# Editing an antibody Fv against ribosomal silencing factor RsfS

The target is the bacterial ribosomal silencing factor RsfS.

Target sequence: MEGAILARRIVDLLADRQAEDILLLDIGKVTLFADYFVIASAETTRQMRALCDALDSELAKDGITPYGREGEPDSGWILLDLGDVIVHIFAPDERNFYDLEGLYRAATPVVRIQ

Starting Fv, numbered sequentially along each chain: VH: DVQLQESGPSLVKPSQTLSLTCSVTGDFIILDVWSWIRKFPGNRLEYMGYVYWGGSSYYNPSLKSRISITRDTSKNQYYLDLNSVTTEDTATYYCANLDQGYWGQGTLVTVSA VL: DIVLTQSPATLSVTPGNSVSLSCRASQSIDDDVHWYQQKSHESPRLLIKFASQLESGIPSRFSGSGSGTDFTLSINSVETEDFGMYFCQQTKGNTLTFGGGTKLEIK

Predicted complex (target, then binder):
């Protein structure tokens, strides 16, 4: 699946599952190593777990296995490495603390869903 | 500001493992991709490999049988292990964030009996 | 592997004059070429990303151009602080490679 198509599908899945403040960034001219970030917030550990489970289930249906994964729902930050697309799901405090959007402020926003 | 600092031995004997640490301040290593590069006598640069956002590593195929790059996000450090070194591995070793253009100062490692 | 050939190997210039440094790729690499400066006893410093994107903090006398296989780093009105080694690097291939470098020295 092409990176742009995969990234938009992840955005849709997160939006359907009530993830908050979803941001799709085109990082292909900022980093040498990937094309898109998808960044979203989950208000509770329960919601973060549900989002991770939904992503795992839907990606498996498409035959997509992540290259890597970091974090757990109770840590407040989950990272899924899908190759050209890197998915970040944060608890709100962790999102503000790490400020990934600020670090990648030169990237082009493609989609923002409040 | 982001700073990178290599540490490890400056002298390694042939056939041993060269082990280096890169300590990073001013950035969380989980947020970026982190590389090892070396510069041989004669100014030739060789890209060795990197550790990716998800914790996976990529290696230059010429080194793949002997190289390992790992990280410890709790210490904000990442590592180079190069096995079975020879005198041809004598070089200045750099840790780097290639996307942001940050490099460590480099550490000269000499491989000699 | 994609081979990057830099020319000339050494370029002597009087401060105040302008220069161009060449990097040629063995196959098309689109605009996936990046330029570094390395002065004696210093680490490489990123100047240009993606052929032409000047990095923050780099003087505007530096510029990059080209696409495909032929790339140029230009320095308008060379200053004494500009002397040192210049490397191109490509990121199109699965293995990142560097050019052999151009030494910029005072004439």
């Amino acid at each position: 699946m092409e990176g742009a198509i995969l990234a938009r599908r992840i955005v849709d899945l997160l939006a359907d599952r009530q993830a908050e403040d979803i941001l799709l960034l085109d990082i292909g001219k900022v980093t040498l190593f990937a094309d898109y970030f998808v960044i979203a917030s989950a208000e509770t550990t329960r919601q973060m777990r549900a989002l991770c489970d939904a992503l795992d289930s839907e990606l498996a249906k498409d035959g997509i296995t992540p290259y890597g994964r970091e974090g757990e729902p109770d840590s407040g930050w989950i990272l899924l490495d899908l190759g050209d697309v890197i998915v970040h799901i944060f608890a709100p405090d962790e999102r503000n603390f790490y400020d990934l959007e600020g670090l990648y402020r030169a990237a082009t926003p493609v989609v923002r869903i409040q | 500001d982001v700073q990178l600092q290599e540490s490890g031995p400056s002298l390694v004997k042939p056939s041993q493992t060269l082990s280096l640490t890169c300590s990073v301040t001013g950035d969380f290593i989980i947020l970026d991709v982190w590389s090892w590069i070396r510069k041989f006598p004669g100014n030739r640069l060789e890209y060795m490999g990197y550790v990716y956002w998800g914790g996976s590593s990529y290696y230059n195929p010429s080194l793949k049988s002997r190289i390992s790059i790992t990280r410890d996000t709790s210490k904000n450090q990442y590592y180079l292990d190069l096995n079975s070194v020879t005198t041809e591995d004598t070089a200045t070793y750099y840790c780097a964030n290639l996307d942001q253009g940050y490099w460590g100062q480099g550490t000269l490692v000499t491989v000699s009996a | 592997d994609i081979v990057l050939t830099q020319s000339p190997a050494t370029l002597s210039v009087t401060p105040g004059n302008s220069v161009s440094l060449s990097c040629r790729a063995s196959q098309s690499i689109d605009d996936d070429v990046h330029w570094y400066q390395q002065k004696s006893h210093e680490s490489p410093r990123l100047l240009i990303k993606f052929a032409s994107q000047l990095e923050s903090g780099i003087p505007s006398r530096f510029s990059g151009s080209g696409s495909g296989t032929d790339f140029t780093l230009s320095i308008n009105s060379v200053e004494t602080e500009d002397f040192g080694m210049y490397f191109c690097q490509q990121t199109k291939g699965n293995t990142l490679t560097f050019g052999g470098g151009t030494k910029l020295e005072i004439k």

All structures and binding outcomes here are computed predictions, not measurements.

## Leucine in place of heavy-chain Ile30

Heavy-chain Ile30, in CDR-H1, rests against the target's Glu70 and Trp77. With leucine in its place, predicted binding is weaker than for the incumbent, which is still the starting design.

Leucine reaches the same residues, while heavy-chain Tyr52 loses contact with target Ile86. Moving the side-chain branch may shift the neighbouring loops, though the local contacts offer no explanation. The edit is dropped.

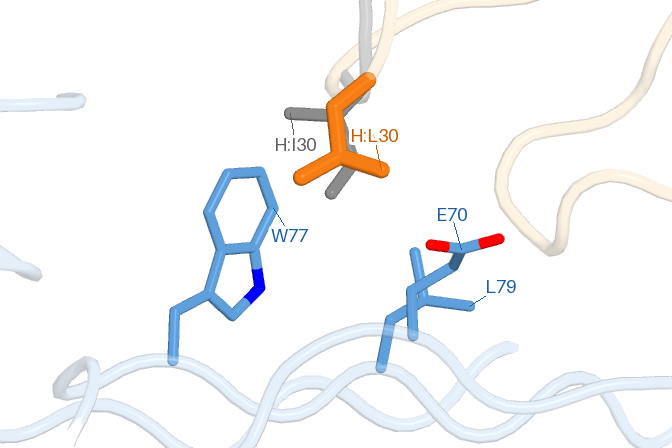
Leucine in place of heavy-chain Ile30, with the old side chain gray, the new one orange, and target Glu70, Trp77 and Leu79 blue. Only one of the repeated predictions is pictured each time, with dashes for its possible hydrogen bonds; the text follows the consensus of the predictions, so the two can differ.

## Serine in place of light-chain Thr91

Light-chain Thr91, in CDR-L3, lies against target Leu32. The serine variant is predicted to perform better than the incumbent.

Serine keeps that contact, and heavy-chain Tyr52 again leaves target Ile86, so that loss alone is unlikely to explain the previous result. Shedding a methyl group may give Leu32 more room. The edit is carried forward.

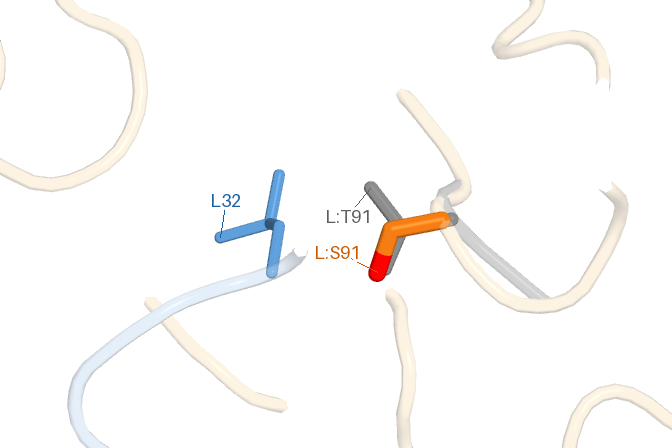
Serine in place of light-chain Thr91, beside target Leu32.

## Tryptophan in place of heavy-chain Asp99, leucine in place of light-chain Phe50, serine in place of light-chain Gln53

Heavy-chain Asp99, in CDR-H3, hydrogen-bonds to target Thr31 and the Leu32 backbone, and sits against Thr31 and Phe33. In CDR-L2, Phe50 leans on target Lys29, which Gln53 only grazes. The binder bearing these edits is predicted to stick far worse than the incumbent.

No reliable bound arrangement emerges. Tryptophan is bulky and cannot accept hydrogen bonds as aspartate does, making it a plausible cause, but the edits are not separated. None is kept.

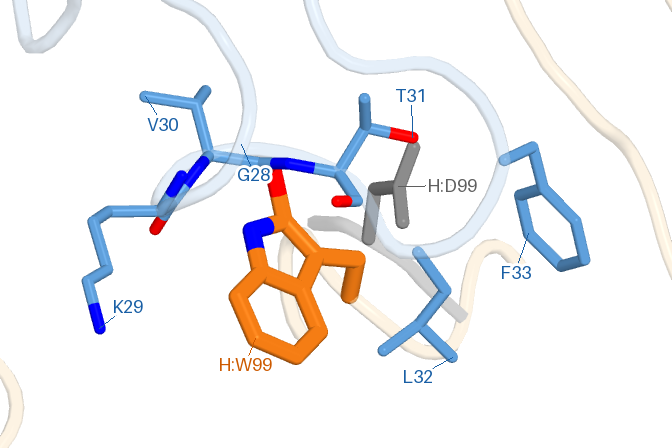
Tryptophan in place of heavy-chain Asp99, with the target loop from Gly28 to Phe33.

## Glutamine in place of heavy-chain Phe28, glycine in place of Ser56, histidine in place of Leu98

Heavy-chain Phe28, in CDR-H1, meets the target's helical Phe97 and Tyr98. Ser56, in CDR-H2, hydrogen-bonds to the target Tyr67 backbone, and Leu98, in CDR-H3, touches target Phe33. These edits yield a binder expected to grip much less firmly than the incumbent.

Gln28 retains only Tyr98, Gly56 makes no lasting contact, and His98 lies against Leu32 instead. Replacing nonpolar side chains with polar ones probably suits these greasy patches poorly, though each edit's share is unknown. All are dropped.

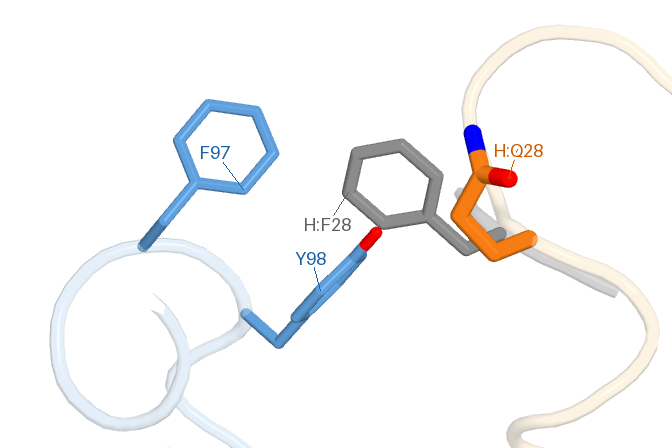
Glutamine in place of heavy-chain Phe28, near target Phe97 and Tyr98.

## Serine in place of heavy-chain Gly54

Heavy-chain Gly54, in CDR-H2, skims target Gly68, Arg69, Glu70, Leu79 and Asp81. The serine variant's predicted affinity is higher than the incumbent's.

Serine itself only brushes the target. Nearby, heavy-chain Tyr52 regains contact with target Phe33 and hydrogen bonds to the Phe33 and Gly83 backbones, all present at the start. The heavy-chain Ser56 hydrogen bond is lost, as is the salt bridge from framework Arg71 to target Glu70. Serine may help indirectly by steadying the loop. It is carried forward.

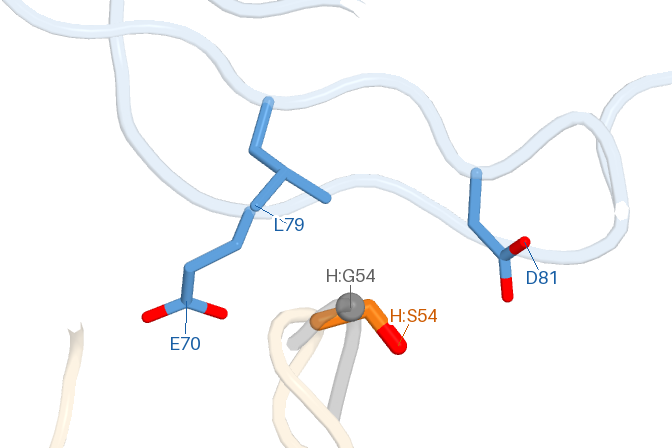
Serine in place of heavy-chain Gly54, facing target Glu70, Leu79 and Asp81.

## Glutamine in place of heavy-chain Ser54

Heavy-chain Ser54 lightly touches target Arg69, Glu70, Leu79 and Asp81. For this binder, glutamine is predicted to hinder binding severely relative to the incumbent.

It only grazes Glu70 and Leu79, while heavy-chain Leu31 loses target Leu100, Leu103 and its backbone hydrogen bond to Tyr104. The longer side chain may not fit against the target's strands and may push the heavy chain out of position. Serine stays.

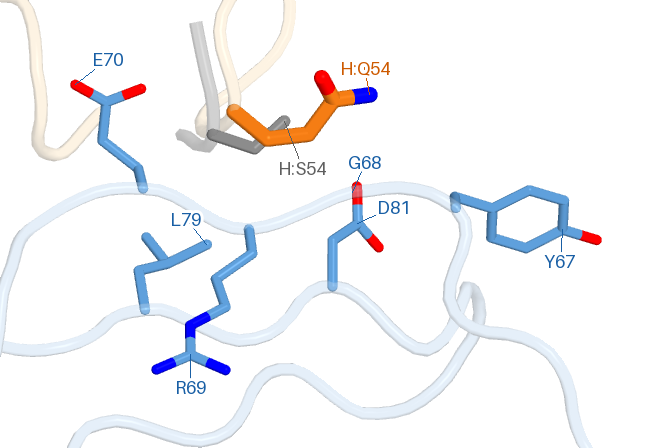
Glutamine in place of heavy-chain Ser54, with target Tyr67 to Glu70, Leu79 and Asp81.

## Leucine in place of heavy-chain Phe28, serine in place of heavy-chain Ile30, tyrosine in place of light-chain Lys92

Heavy-chain Phe28 contacts target Phe97 and Tyr98, and Ile30 contacts Trp77. Light-chain Lys92, in CDR-L3, has no consistent partner. With these edits in place, modelled binding is far weaker than for the incumbent.

Leu28 holds only Tyr98, Ser30 still touches Trp77, and Tyr92 finds no steady contact. Heavy-chain Leu31 loses target Leu100, and Asp32 loses its hydrogen bond to Tyr104. Both replacements of Phe28 give up Phe97, hinting that the ring matters, but neither comes alone. The edits are discarded.

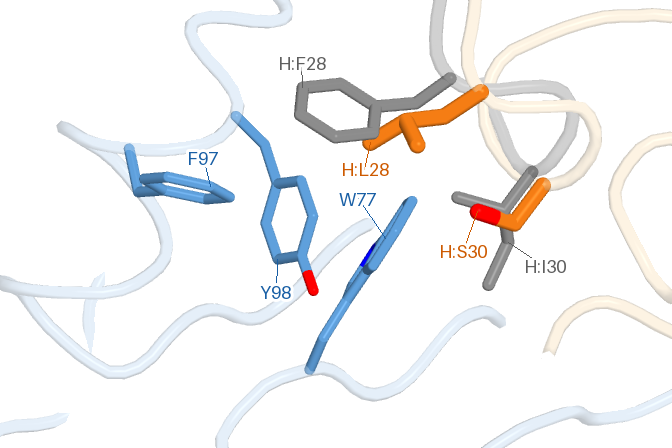
Leucine in place of heavy-chain Phe28 and serine in place of Ile30, near target Trp77, Phe97 and Tyr98.

## Phenylalanine in place of heavy-chain Leu31, glutamine in place of Asp32, tryptophan in place of Gln100

In CDR-H1, Leu31 nestles against target Trp77, Tyr98, Leu100 and Leu103. Its backbone hydrogen-bonds to target Tyr104, as does Asp32. Gln100, in CDR-H3, just reaches target Leu103. This variant is computed to perform better than the incumbent.

Phe31 trades Leu103 for Phe90 and keeps the rest, including the backbone bond. Gln32 gives up its hydrogen bond and rests on Leu103, while Trp100 covers target Val30 and Tyr104. The heavy-chain Arg71 salt bridge returns. Larger rings plausibly fill this hydrophobic surface better, but the gain belongs to the set, which is carried forward.

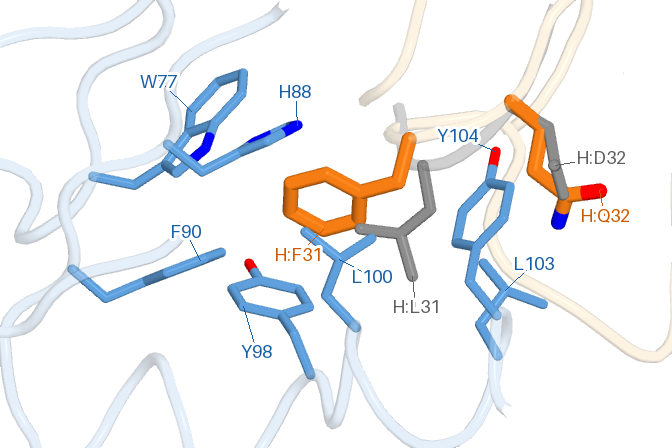
Phenylalanine in place of heavy-chain Leu31 and glutamine in place of Asp32, among target Trp77, Phe90, Tyr98, Leu100, Leu103 and Tyr104.

## Asparagine in place of heavy-chain Asp99, glutamate in place of light-chain Phe50, serine in place of light-chain Leu96

Heavy-chain Asp99 hydrogen-bonds to target Thr31 and the Leu32 backbone. Light-chain Phe50 now covers target Lys29, Val30 and Leu32, and Leu96, in CDR-L3, touches Phe33. The binder bearing these edits is expected to stick far worse than the incumbent.

The prediction settles on no dependable complex. Removing nonpolar cover and the aspartate's charge together may leave this target loop poorly held. As before, Asp99 and Phe50 change together, so their roles remain entangled. Nothing is kept.

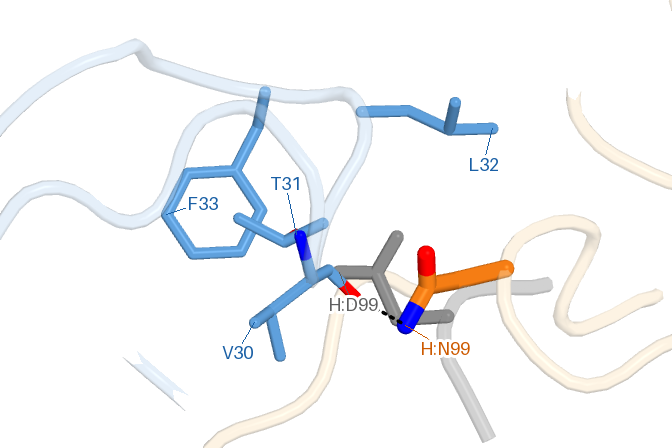
Asparagine in place of heavy-chain Asp99, with target Val30, Thr31, Leu32 and Phe33.

## Tryptophan in place of light-chain His34

Light-chain His34, in CDR-L1, sits against target Leu32. Tryptophan yields a binder predicted to grip less firmly than the incumbent.

It still touches Leu32, but light-chain Lys49 loses its hydrogen bond to the target Val30 backbone, and Leu96 loses Phe33. The larger ring probably crowds the pocket and displaces the target loop. Histidine stays.

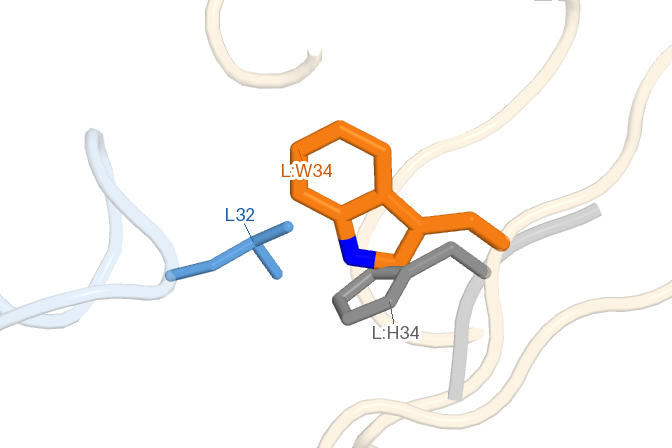
Tryptophan in place of light-chain His34, beside target Leu32.

## Aspartate in place of heavy-chain Tyr50

Heavy-chain Tyr50, in CDR-H2, lies against target Phe33. The aspartate variant's computed affinity is lower than the incumbent's.

Aspartate still touches Phe33. Heavy-chain Ser54 gains a hydrogen bond to target Asp81, but Tyr52 loses its bond to the Phe33 backbone and Gln32 leaves Leu103. Placing a negative charge beside a nonpolar ring is likely costly. The edit is dropped.

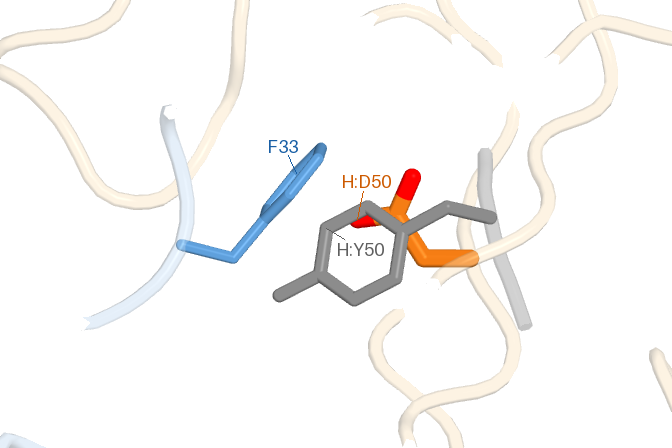
Aspartate in place of heavy-chain Tyr50, beside target Phe33.

## Tyrosine in place of heavy-chain Val33

Heavy-chain Val33, in CDR-H1, also touches target Phe33. For this binder, tyrosine is expected to hinder binding greatly compared with the incumbent.

The Phe33 contact survives, and heavy-chain Tyr52 and Trp53 reach target Leu79. However, heavy-chain Phe28, Phe31 and Gln32 lose target Phe97, Phe90 and Leu103, respectively. The added bulk seems to lever CDR-H1 away from its patch. Valine stays.

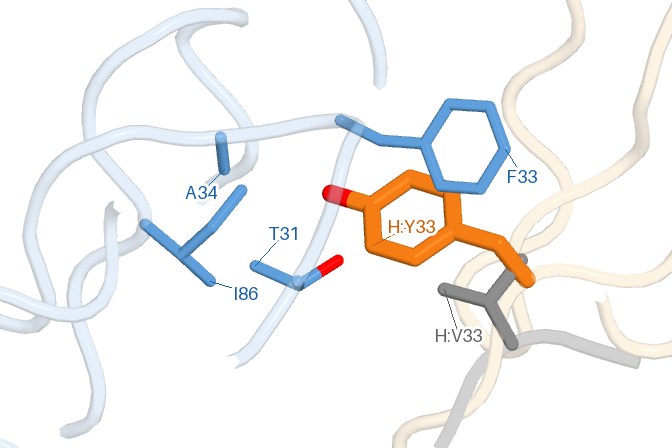
Tyrosine in place of heavy-chain Val33, with target Thr31, Phe33, Ala34 and Ile86.

## Lysine in place of heavy-chain Gln32

Heavy-chain Gln32 rests on target Leu103. With lysine in its place, predicted binding is about the same as for the incumbent.

Lysine makes the same contact, suggesting that the carbon stem matters more here than the polar tip. Glutamine is retained.

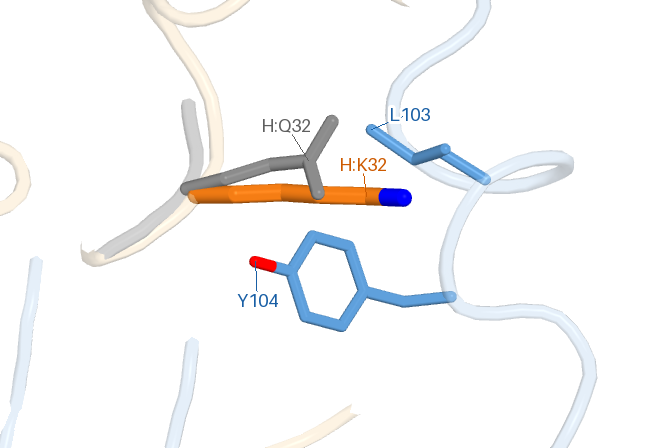
Lysine in place of heavy-chain Gln32, near target Leu103 and Tyr104.

## Serine in place of heavy-chain Ile30 and Tyr50, tyrosine in place of light-chain Phe50

Heavy-chain Ile30 touches target Trp77, and Tyr50 touches Phe33. Light-chain Phe50 covers target Lys29, Val30 and Leu32. This variant is predicted to perform on par with the incumbent.

Heavy-chain Ser30 loses steady contact, Ser50 only brushes Phe33, and Tyr52 loses its bonds to the target backbone. Light-chain Tyr50 keeps Lys29 and Leu32 and adds hydrogen bonds to the target Gly28 and Thr31 backbones. These gains may offset the losses, though no design isolates them. The incumbent stands.

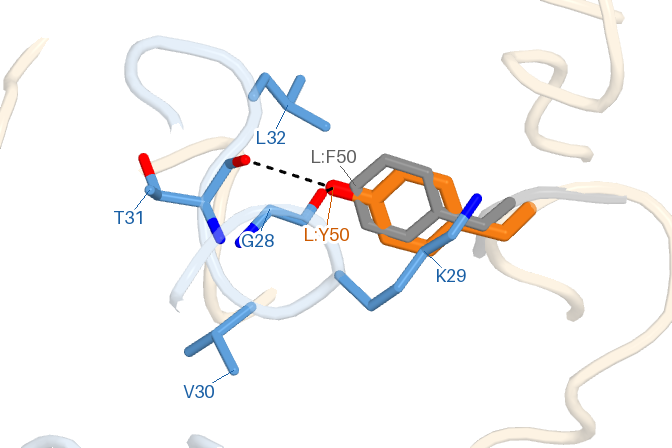
Tyrosine in place of light-chain Phe50, along the target loop from Gly28 to Leu32.

## Threonine in place of light-chain Ser91

Light-chain Ser91 touches target Leu32, and this edit restores the starting residue. The binder bearing threonine is predicted to stick worse than the incumbent.

The contacts are unchanged and do not explain the difference. Still, serine is preferred in both backgrounds, consistent with a tight space beside Leu32. Serine stays.

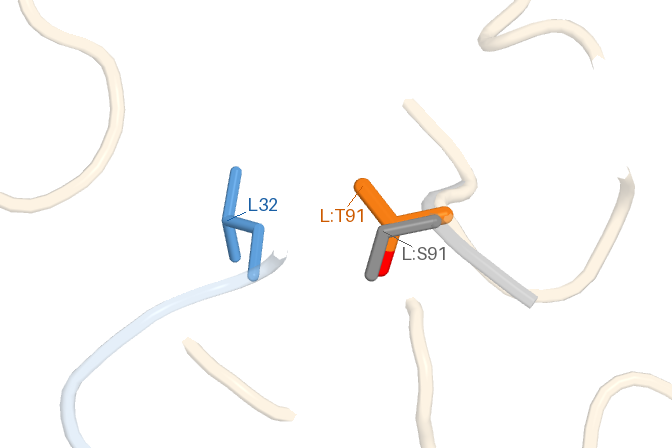
Threonine in place of light-chain Ser91, beside target Leu32.

## What the predictions favor against RsfS

The best design carries heavy-chain Phe31, Gln32, Ser54 and Trp100, and light-chain Ser91. It is predicted to bind far better than the start, with a confidently modelled interface.

Final sequence: VH: DVQLQESGPSLVKPSQTLSLTCSVTGDFIIFQVWSWIRKFPGNRLEYMGYVYWSGSSYYNPSLKSRISITRDTSKNQYYLDLNSVTTEDTATYYCANLDWGYWGQGTLVTVSA VL: DIVLTQSPATLSVTPGNSVSLSCRASQSIDDDVHWYQQKSHESPRLLIKFASQLESGIPSRFSGSGSGTDFTLSINSVETEDFGMYFCQQSKGNTLTFGGGTKLEIK

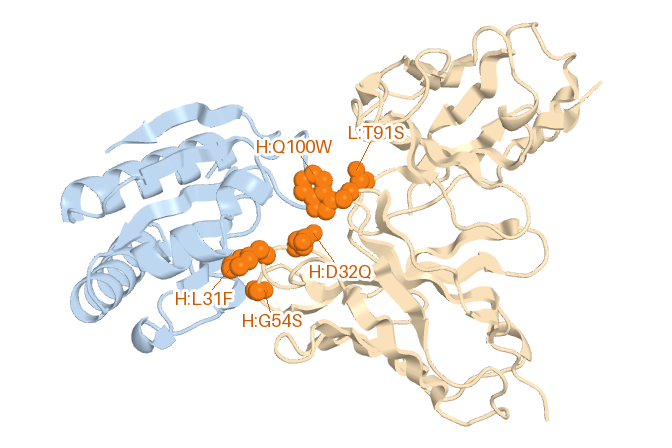
The final complex, with the target pale blue, the binder pale orange, and side chains that differ from the start as orange spheres.

The predictions favor a snug hold on the target loop from Lys29 to Phe33. Heavy-chain Asp99 and light-chain Lys49 supply hydrogen bonds, and light-chain Asp31 pairs with target Lys29. Light-chain His34, a small residue at 91 and an aromatic at 50 surround target Leu32. Compact heavy-chain Val33, Tyr50 and light-chain Leu96 meet target Phe33. Heavy-chain Tyr52 and Trp53, never edited, add packing and hydrogen bonds.

On the target's hydrophobic patch, including Trp77, Phe90, Phe97, Tyr98 and Tyr104, the favored design places aromatic rings at heavy-chain 28, 31 and 100, although none is tested alone. Heavy-chain 30 prefers isoleucine to leucine, 32 accepts glutamine or lysine, and 54 does best with serine.

The predictions argue against extra bulk at heavy-chain 33 and 54 or light-chain 34 and 91, against a negative charge at heavy-chain 50, and against replacing heavy-chain Asp99 and the light-chain 50 ring together.